The target is adenosylcobinamide kinase from Fretibacterium.

Target sequence: MHLIIGGRYSGKRAYALTLFPEGVQVLICDLAREQPEAVTEAGLAINLQEAVRTLLRRDTDATEFFTARLERLRHSVLVGDEVGSGVVPVDPFERLWRDETGFLYQMLAREAERVDRVWAGIPTRLKG

Starting minibinder sequence: SRAAETLALLREVKRRGYKNSEFAFRNSKGELKVYSIREAINSLFAQLGDEEVEEDAEEVDLSEEEIEAFFQALAEWKRRQ

Co-folded model of the target and the binder:
């Protein structure tokens, strides 16, 4: 499993796509538009932080959801926006979402073979 | 040789709602091609003469290499079900 994190518009998706070789087809699952269950069906899943929103709206623990699926994700590339920087939201749901996304990223980073952070189109290896 | 099976698979993918997702493929020229699943499915339905073509979705012009890659991706998707 390969985790890629970075700010919105950092070039994370473009970087992630460079990881797939010539002649290999990959399904890009956009978790802002698909149900979180689709994550195991894709070689590349983007907008991880939005799956956390969807799971919270269902009263489902996002870290538990992904932990139960780790074996099926072992060859996947997972991409998400950094959260928890800047002004703390007033909305209690947004605060919970930021916290739960942070917990998910800690678990995924622990289980991933590789973790990269992308800033201004430049990937930096944090793990692997 | 398997047009009926291909149409059935395309209908199943469309029913599942993957129309908002994309496939990516790096072709033999090194070019990265990214296709909306919805647009690719609509183009194939139109090419095969199927009336399942919905909305004014824009068709994509798929080469033989891209069509083959797309069917391979659909077959893998089905295996993951």
């Amino acid at each position: 499993m390969h985790l890629i994190i970075g700010g919105r518009y950092s070039g994370k998706r473009a970087y992630a796509l460079t990881l797939f070789p010539e002649g290999v087809q990959v399904l890009i699952c956009d978790l802002a538009r698909e149900q979180p269950e689709a994550v195991t069906e894709a070689g590349l899943a983007i907008n991880l932080q939005e799956a956390v929103r969807t799971l919270l709206r269902r009263d489902t623990d996002a870290t538990e959801f992904f932990t139960a699926r780790l074996e099926r994700l072992r060859h996947s590339v997972l991409v998400g926006d950094e959260v928890g920087s800047g002004v703390v939201p007033v909305d209690p749901f947004e605060r919970l979402w930021r916290d739960e996304t942070g917990f998910l990223y800690q678990m995924l980073a622990r289980e991933a073979e590789r973790v990269d952070r992308v800033w201004a189109g430049i990937p930096t290896r944090l793990k692997g | 040789s398997r047009a009926a099976e291909t149409l059935a698979l395309l209908r199943e993918v469309k029913r599942r709602g993957y129309k908002n997702s994309e496939f990516a493929f790096r072709n033999s020229k090194g070019e990265l091609k990214v296709y909306s699943i919805r647009e690719a499915i609509n183009s194939l339905f139109a090419q095969l003469g199927d009336e399942e073509v919905e909305e004014d979705a824009e068709e994509v012009d798929l080469s033989e290499e891209e069509i083959e890659a797309f069917f391979q991706a659909l077959a893998e998707w089905k295996r993951r079900q």

Every structure and outcome here comes from computed predictions, with nothing measured.

We begin with I37->S, in the binder's second helix, where isoleucine rests against target L27. Does this substitution favour binding or disfavour it?

Prediction: Disfavours it, so we keep the starting design. The variant cannot be placed reliably on the target. Small, polar serine is probably a poor partner for leucine.

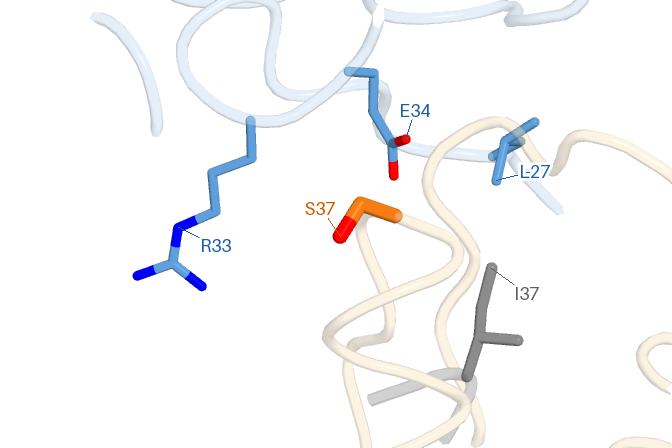
I37->S laid onto the earlier pose near target L27, R33 and E34, with the old side chain gray, the new one orange and target residues blue. Only one of the repeated predictions is pictured each time, with dashes for its possible hydrogen bonds; the text goes by what most predictions agree on, which may be fewer bonds.

Binder R16, in the first helix, forms a salt bridge with target E41. In the first strand, A24 pairs with target V26 through the backbone and touches I28. Does R16->Y/A24->S bring stronger binding than the best design so far?

Prediction: No, binding weakens. No dependable pose emerges. Either losing the charge pair or putting a hydroxyl beside isoleucine could be responsible.

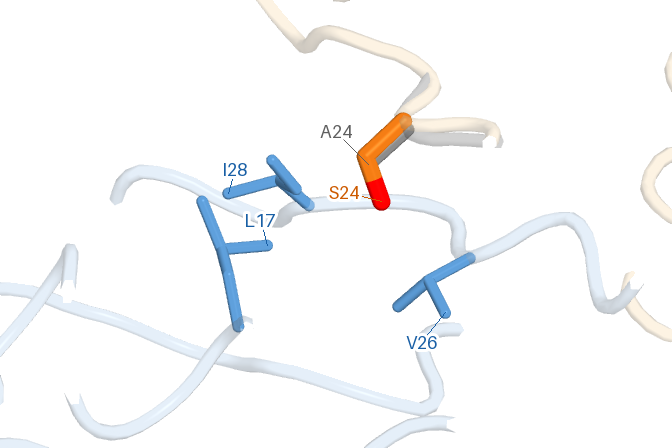
A24->S with target L17, V26 and I28.

Consider N20->T, at a binder loop residue lying against target R33. Is it worth making?

Prediction: Probably not; binding is expected to fall. The new contacts are uncertain, but threonine branches close to the backbone and may suit this loop poorly.

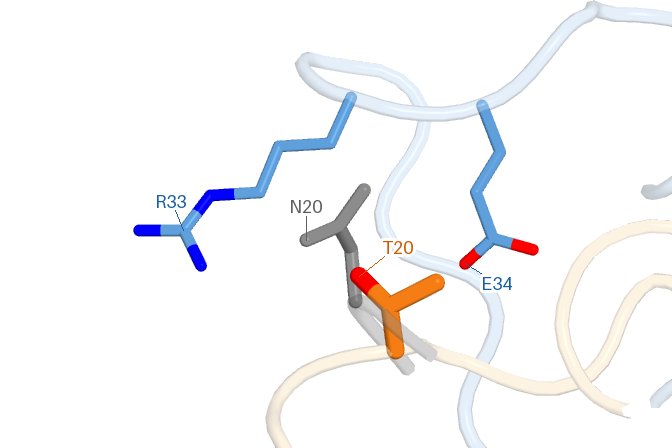
N20->T with target R33 and E34.

Next door, binder S21 in the first strand hydrogen-bonds to target E34. What's the likely effect of S21->M?

Prediction: Likely a gain in binding, and we carry it forward. Methionine settles against target L27, E34, E41 and A42, while E41 trades a hydrogen bond with binder Y18 for one with Q81. A long nonpolar side chain apparently offers more here than serine's hydrogen bonding.

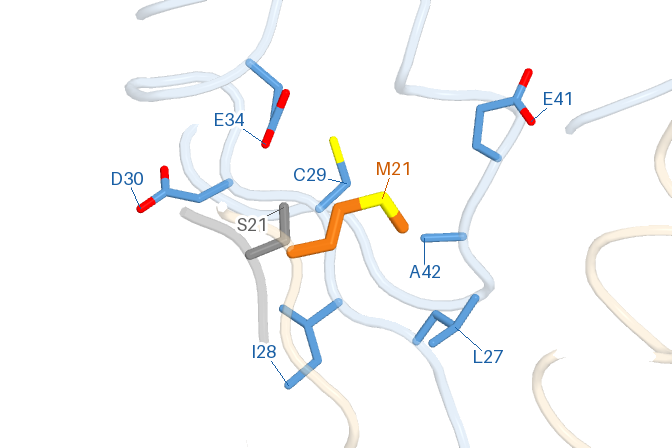
S21->M with target L27, C29, E34, E41 and A42.

Binder A24 sits against target V26 and I28, while W77, in the third helix, touches target L27 and hydrogen-bonds to E41. Does A24->I/W77->N weaken or strengthen the grip?

Prediction: Weakens it greatly. With no trustworthy pose, we can only infer that isoleucine crowds the paired strands, or that asparagine leaves tryptophan's space unfilled.

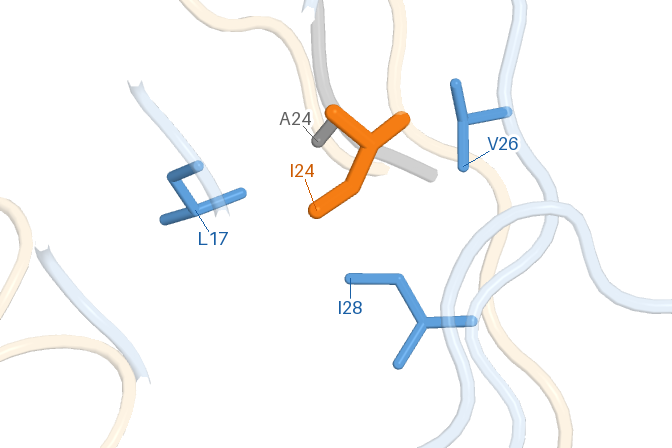
A24->I with target L17, V26 and I28.

In the binder's first strand, E22 forms a salt bridge with target R13 and a backbone hydrogen bond with I28. Third-helix A69 only grazes target Q25. Is binding worse or better with E22->P/A69->Y?

Prediction: Far worse, with no clear placement. Proline lacks the backbone NH used in strand pairing, which makes it the likelier culprit, though tyrosine may contribute.

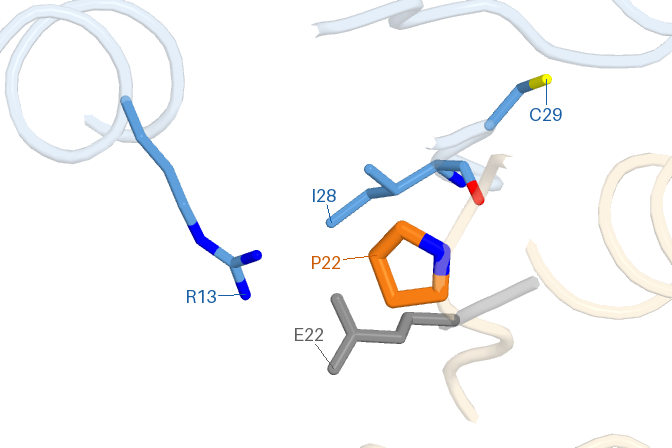
E22->P laid onto the earlier pose, with target R13, I28 and C29.

Now take Y18->D/E22->P, which alters that same strand residue and a binder loop tyrosine resting on target A38 and E41. Does this pair favour binding or disfavour it?

Prediction: Strongly disfavours it. The pose is again unresolved. Proline may disrupt the pairing, and aspartate may also repel target E41.

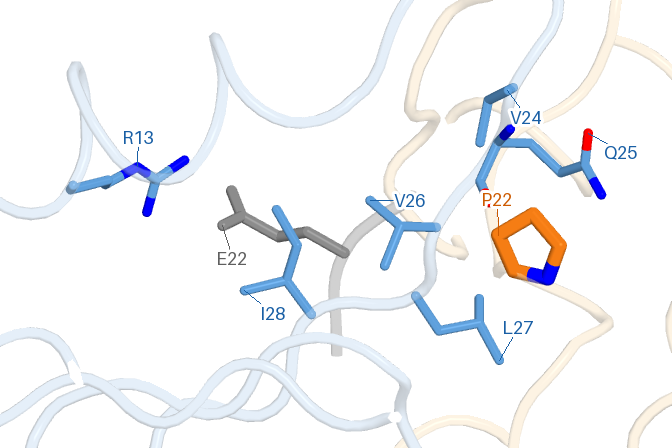
E22->P laid onto the earlier pose, with target R13 and V24 through I28.

Binder Y18 covers target A38 and E41, and F23 in the first strand meets target Q25. Does Y18->R/F23->Q improve on the best design so far?

Prediction: No, binding weakens sharply. No convincing complex forms. Arginine could complement target E41, but exchanging two aromatic rings for flexible polar chains plausibly costs too much packing.

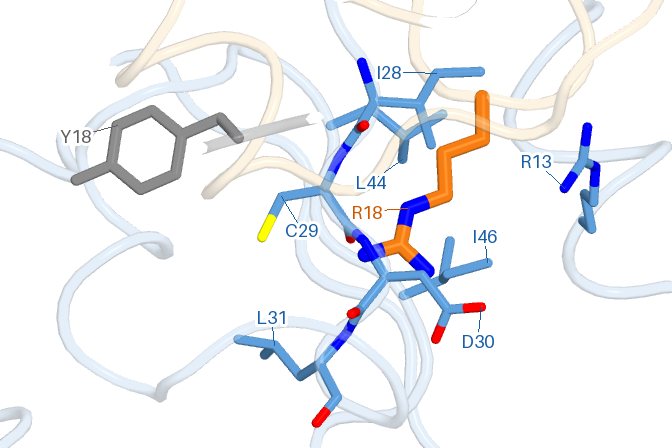
Y18->R laid onto the earlier pose, with target R13, I28 through L31, L44 and I46.

Binder N20 now touches target R33 and E34, and third-helix A73 lies against target Q25 and L27. Is N20->K/A73->N worth making?

Prediction: Probably not; binding is expected to fall steeply. The contacts cannot be established. Lysine may be repelled by target R33, or asparagine may overfill alanine's place.

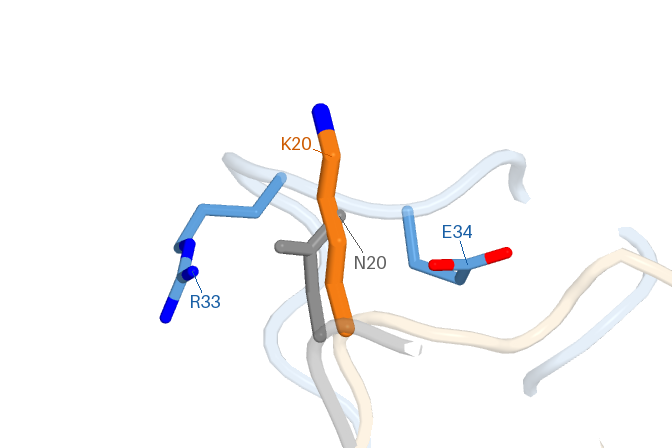
N20->K with target R33 and E34.

Along the binder's first strand, F25 touches target G23 and Q25, while R26 hydrogen-bonds to the target backbone at L17 and G23. What's the likely effect of F25->A/R26->L?

Prediction: Likely a large loss in binding. The binder finds no definite seat, perhaps because the ring's packing and arginine's side-chain hydrogen bonding vanish together.

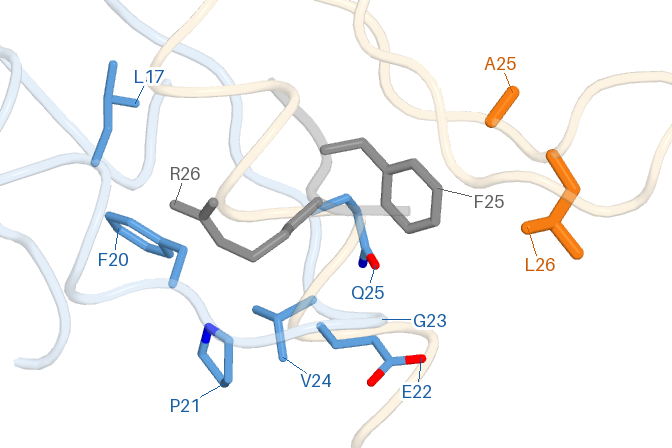
F25->A/R26->L laid onto the earlier pose, with target L17 and F20 through Q25.

We return to binder A24, against target V26 and I28, and add third-helix R80, which skims the target around T40 to G43. Does A24->Y/R80->D weaken or strengthen the grip?

Prediction: Weakens it severely, leaving the pose in doubt. Tyrosine may be too bulky, and aspartate may repel target E41. Each replacement of A24 so far fares badly, though none comes alone.

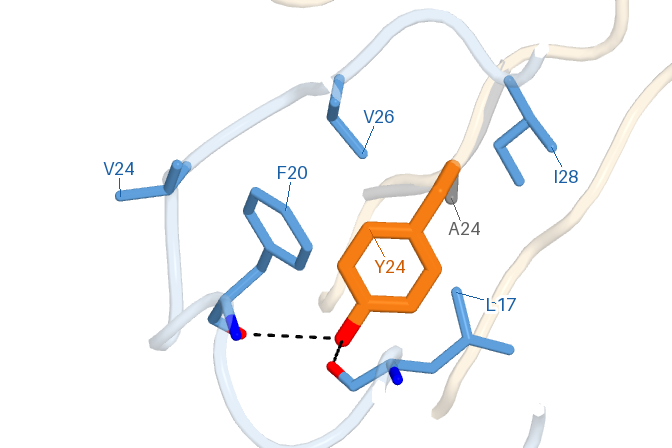
A24->Y with target L17, F20, V24, V26 and I28.

Recall that binder E22 engages target R13 and I28, and binder W77 engages target L27 and E41. Is binding worse or better with E22->L/W77->F?

Prediction: Neither; about unchanged, so the pair is not kept. Leucine loses the salt bridge but preserves the backbone bond to target I28. The pose shifts, bringing F77 to target G11 and A14, and binder T6 and L9 to target Q25 and L27. These new contacts may offset the losses.

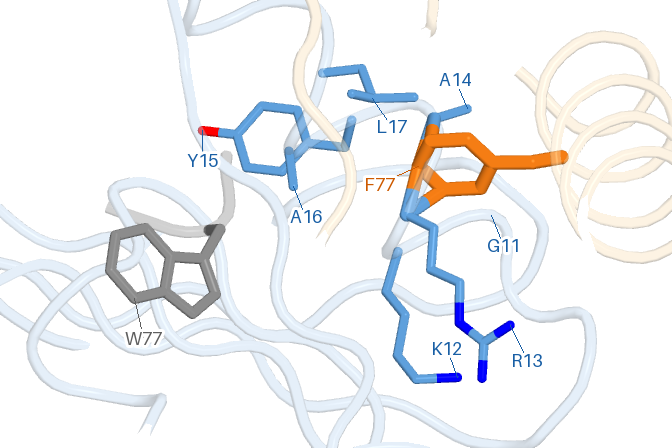
W77->F with the old binder laid onto the new pose, beside target G11 through L17.

Binder N20 lies against target R33 and E34, and third-helix Q72 against target Q25. Does N20->Q/Q72->K favour binding or disfavour it?

Prediction: Favours it, and both substitutions join M21. Q20 keeps the loop's contacts and adds a hydrogen bond to target R33, while K72 still touches target Q25. Glutamine's longer reach may explain the gain, but this round cannot separate the two.

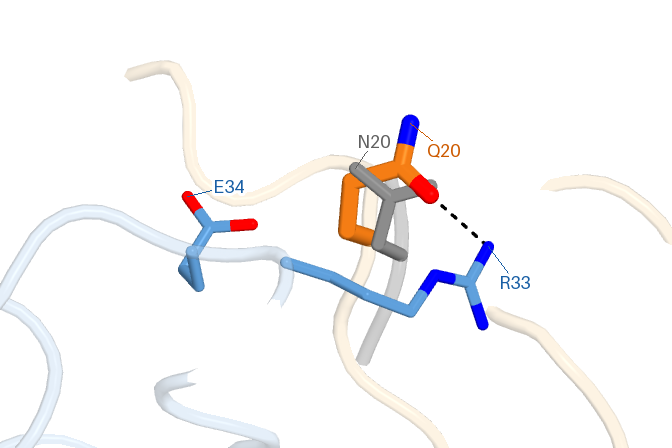
N20->Q with target R33 and E34.

Binder F25 and A73 both contact target Q25, and F25 also meets target G23. Does F25->M/A73->E bring stronger binding than the best design so far?

Prediction: No, binding weakens greatly. No reliable arrangement appears. Methionine may replace a flat ring poorly, or glutamate may bring too much bulk and charge.

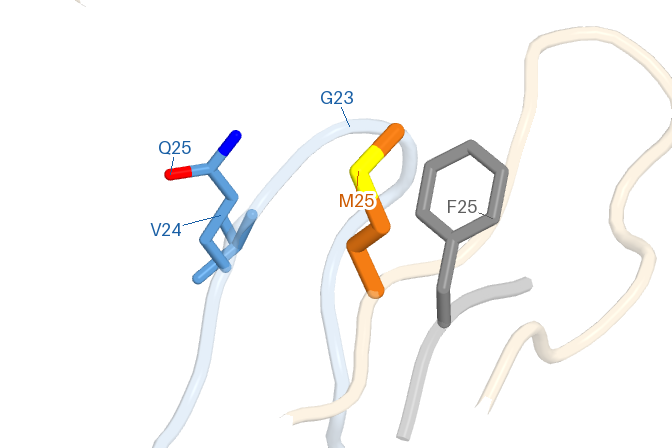
F25->M with target G23, V24 and Q25.

Suppose we try R16->T/F25->L, changing the binder's salt bridge partner for target E41 and its ring on target G23 and Q25. Is it worth it?

Prediction: Probably not; a large drop in binding is expected. Leucine keeps the ring's partners, but threonine makes no lasting target contact. Binder Q20 also loses its backbone bond to target E34, and M21 its contact with target E41. The missing salt bridge is a plausible cause, though leucine may share the blame.

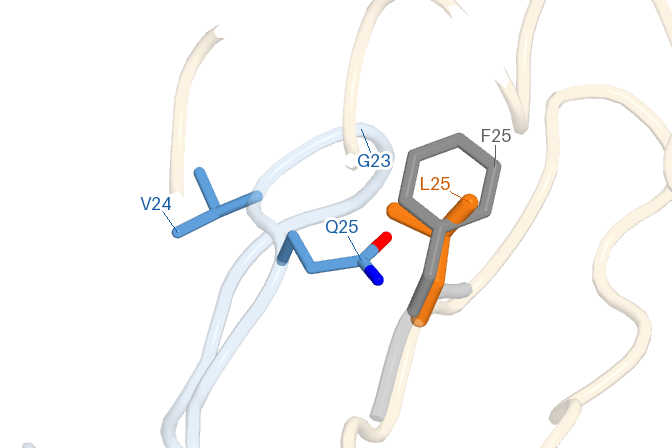
F25->L with target G23, V24 and Q25.

Binder I67, in the third helix, has no consistent contact with the target. What's the likely effect of I67->K?

Prediction: Likely a loss in binding. Lysine has no such contact either, yet the pose shifts: binder K72 leaves target Q25, and W77 loses its packing with target L27 and hydrogen bond to E41. Direct contacts do not explain this; perhaps the charge disturbs how the helix sits.

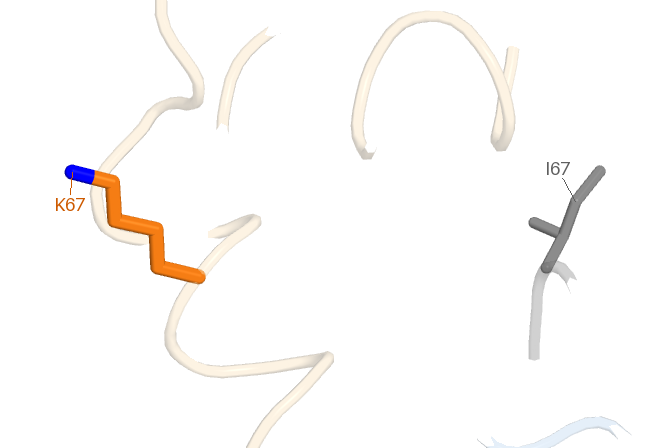
I67->K with the old binder laid onto the new pose and no target residue near enough to draw.

Binder R26 hydrogen-bonds to the target backbone at L17, F20 and G23, while S28, in the following loop, brushes target E22. Does R26->M/S28->Y weaken or strengthen the grip?

Prediction: Weakens it greatly, and the placement becomes uncertain. Methionine cannot supply arginine's side-chain hydrogen bonds and may offer little in return; tyrosine could also crowd the loop.

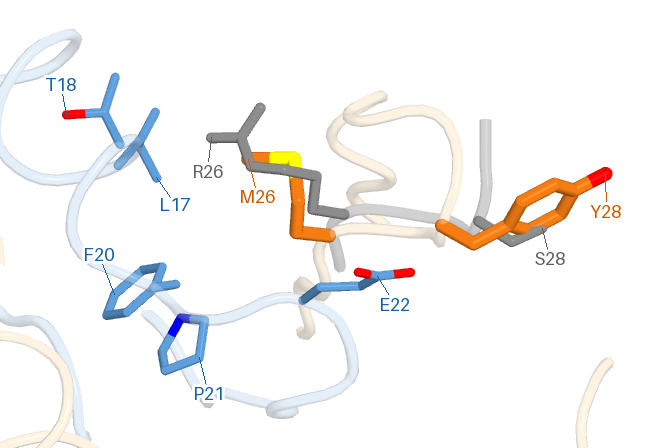
R26->M/S28->Y with target L17, T18, F20, P21 and E22.

Now R26->Y/S36->D replaces that same backbone-binding arginine, along with a serine in the binder's second strand that has no regular target contact. Is binding worse or better?

Prediction: Far better, and both are kept. Y26 lies against target L17. Binder Y18 gains a hydrogen bond to target E41, and binder K19 and Q20 gain backbone bonds to target E34 and D30, respectively. Some contacts go, including binder L32's with target L17 and W77's hydrogen bond to target E41. Aromatic packing and a better-seated loop may outweigh these losses, although D36 could contribute indirectly.

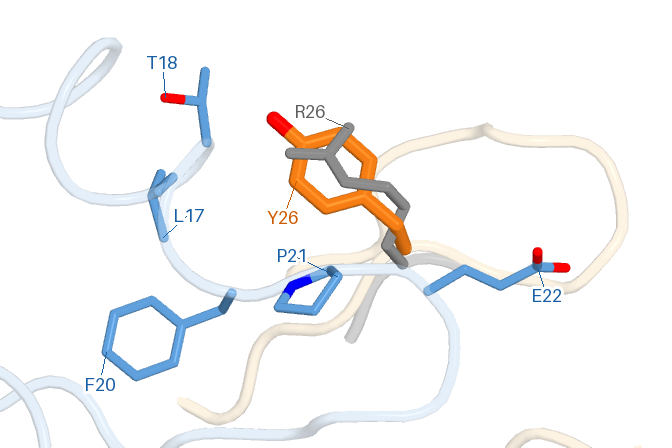
R26->Y with target L17, T18, F20, P21 and E22.

Binder Q20 now touches target R33 and makes backbone bonds with target D30 and E34, while binder I37 scarcely reaches target L27. Does Q20->D/I37->M favour binding or disfavour it?

Prediction: Strongly disfavours it. D20 forms a salt bridge with target R33, and M37 meets target L27. However, aspartate sits near negatively charged target E34, its backbone bonds are gone, and binder Y26 leaves target L17. The new contacts apparently cannot repay those costs.

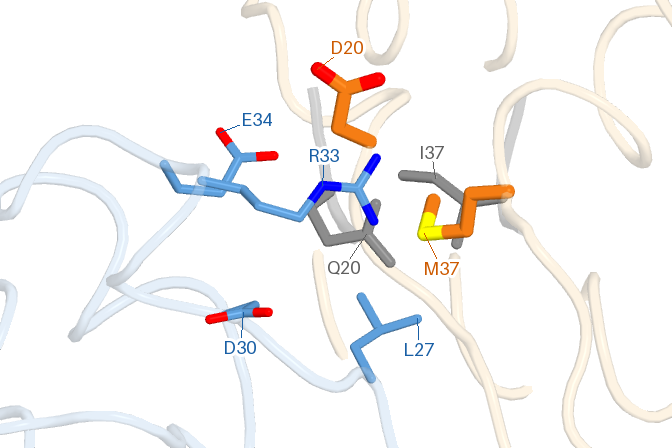
Q20->D/I37->M with target L27, D30, R33 and E34.

The best design overall carries N20->Q/S21->M/R26->Y/S36->D/Q72->K and is predicted to bind far better than the start, with a confidently modelled interface.

Final sequence: SRAAETLALLREVKRRGYKQMEFAFYNSKGELKVYDIREAINSLFAQLGDEEVEEDAEEVDLSEEEIEAFFKALAEWKRRQ

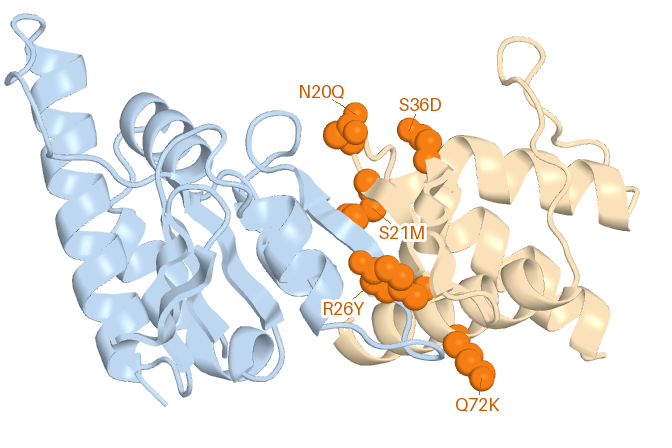
The final complex, with the target pale blue, the binder pale orange and side chains that differ from the start as orange spheres.

So what does this target want? The predictions favour a binder strand whose backbone pairs with target I28 and V26 through positions 22 and 24, with small alanine at 24. Around that pairing, they favour methionine at 21 against target C29 and A42, aromatic rings at 23 and 25 against target Q25, and tyrosine at 26 against target L17. Glutamine at 20 suits the mixed charges of target D30, R33 and E34. Binder R16, Y18 and W77 surround target E41 with positive charge and aromatic surface, while binder K72 and small A73 rest on target Q25.

The predictions disfavour proline in the pairing strand, acidic residues near target E34 or E41, larger residues at binder 24 or 73, and loss of the interface rings, though these lessons come from paired substitutions. Single substitutions also argue for keeping binder 37 and 67 nonpolar, even though they make little or no contact with the target.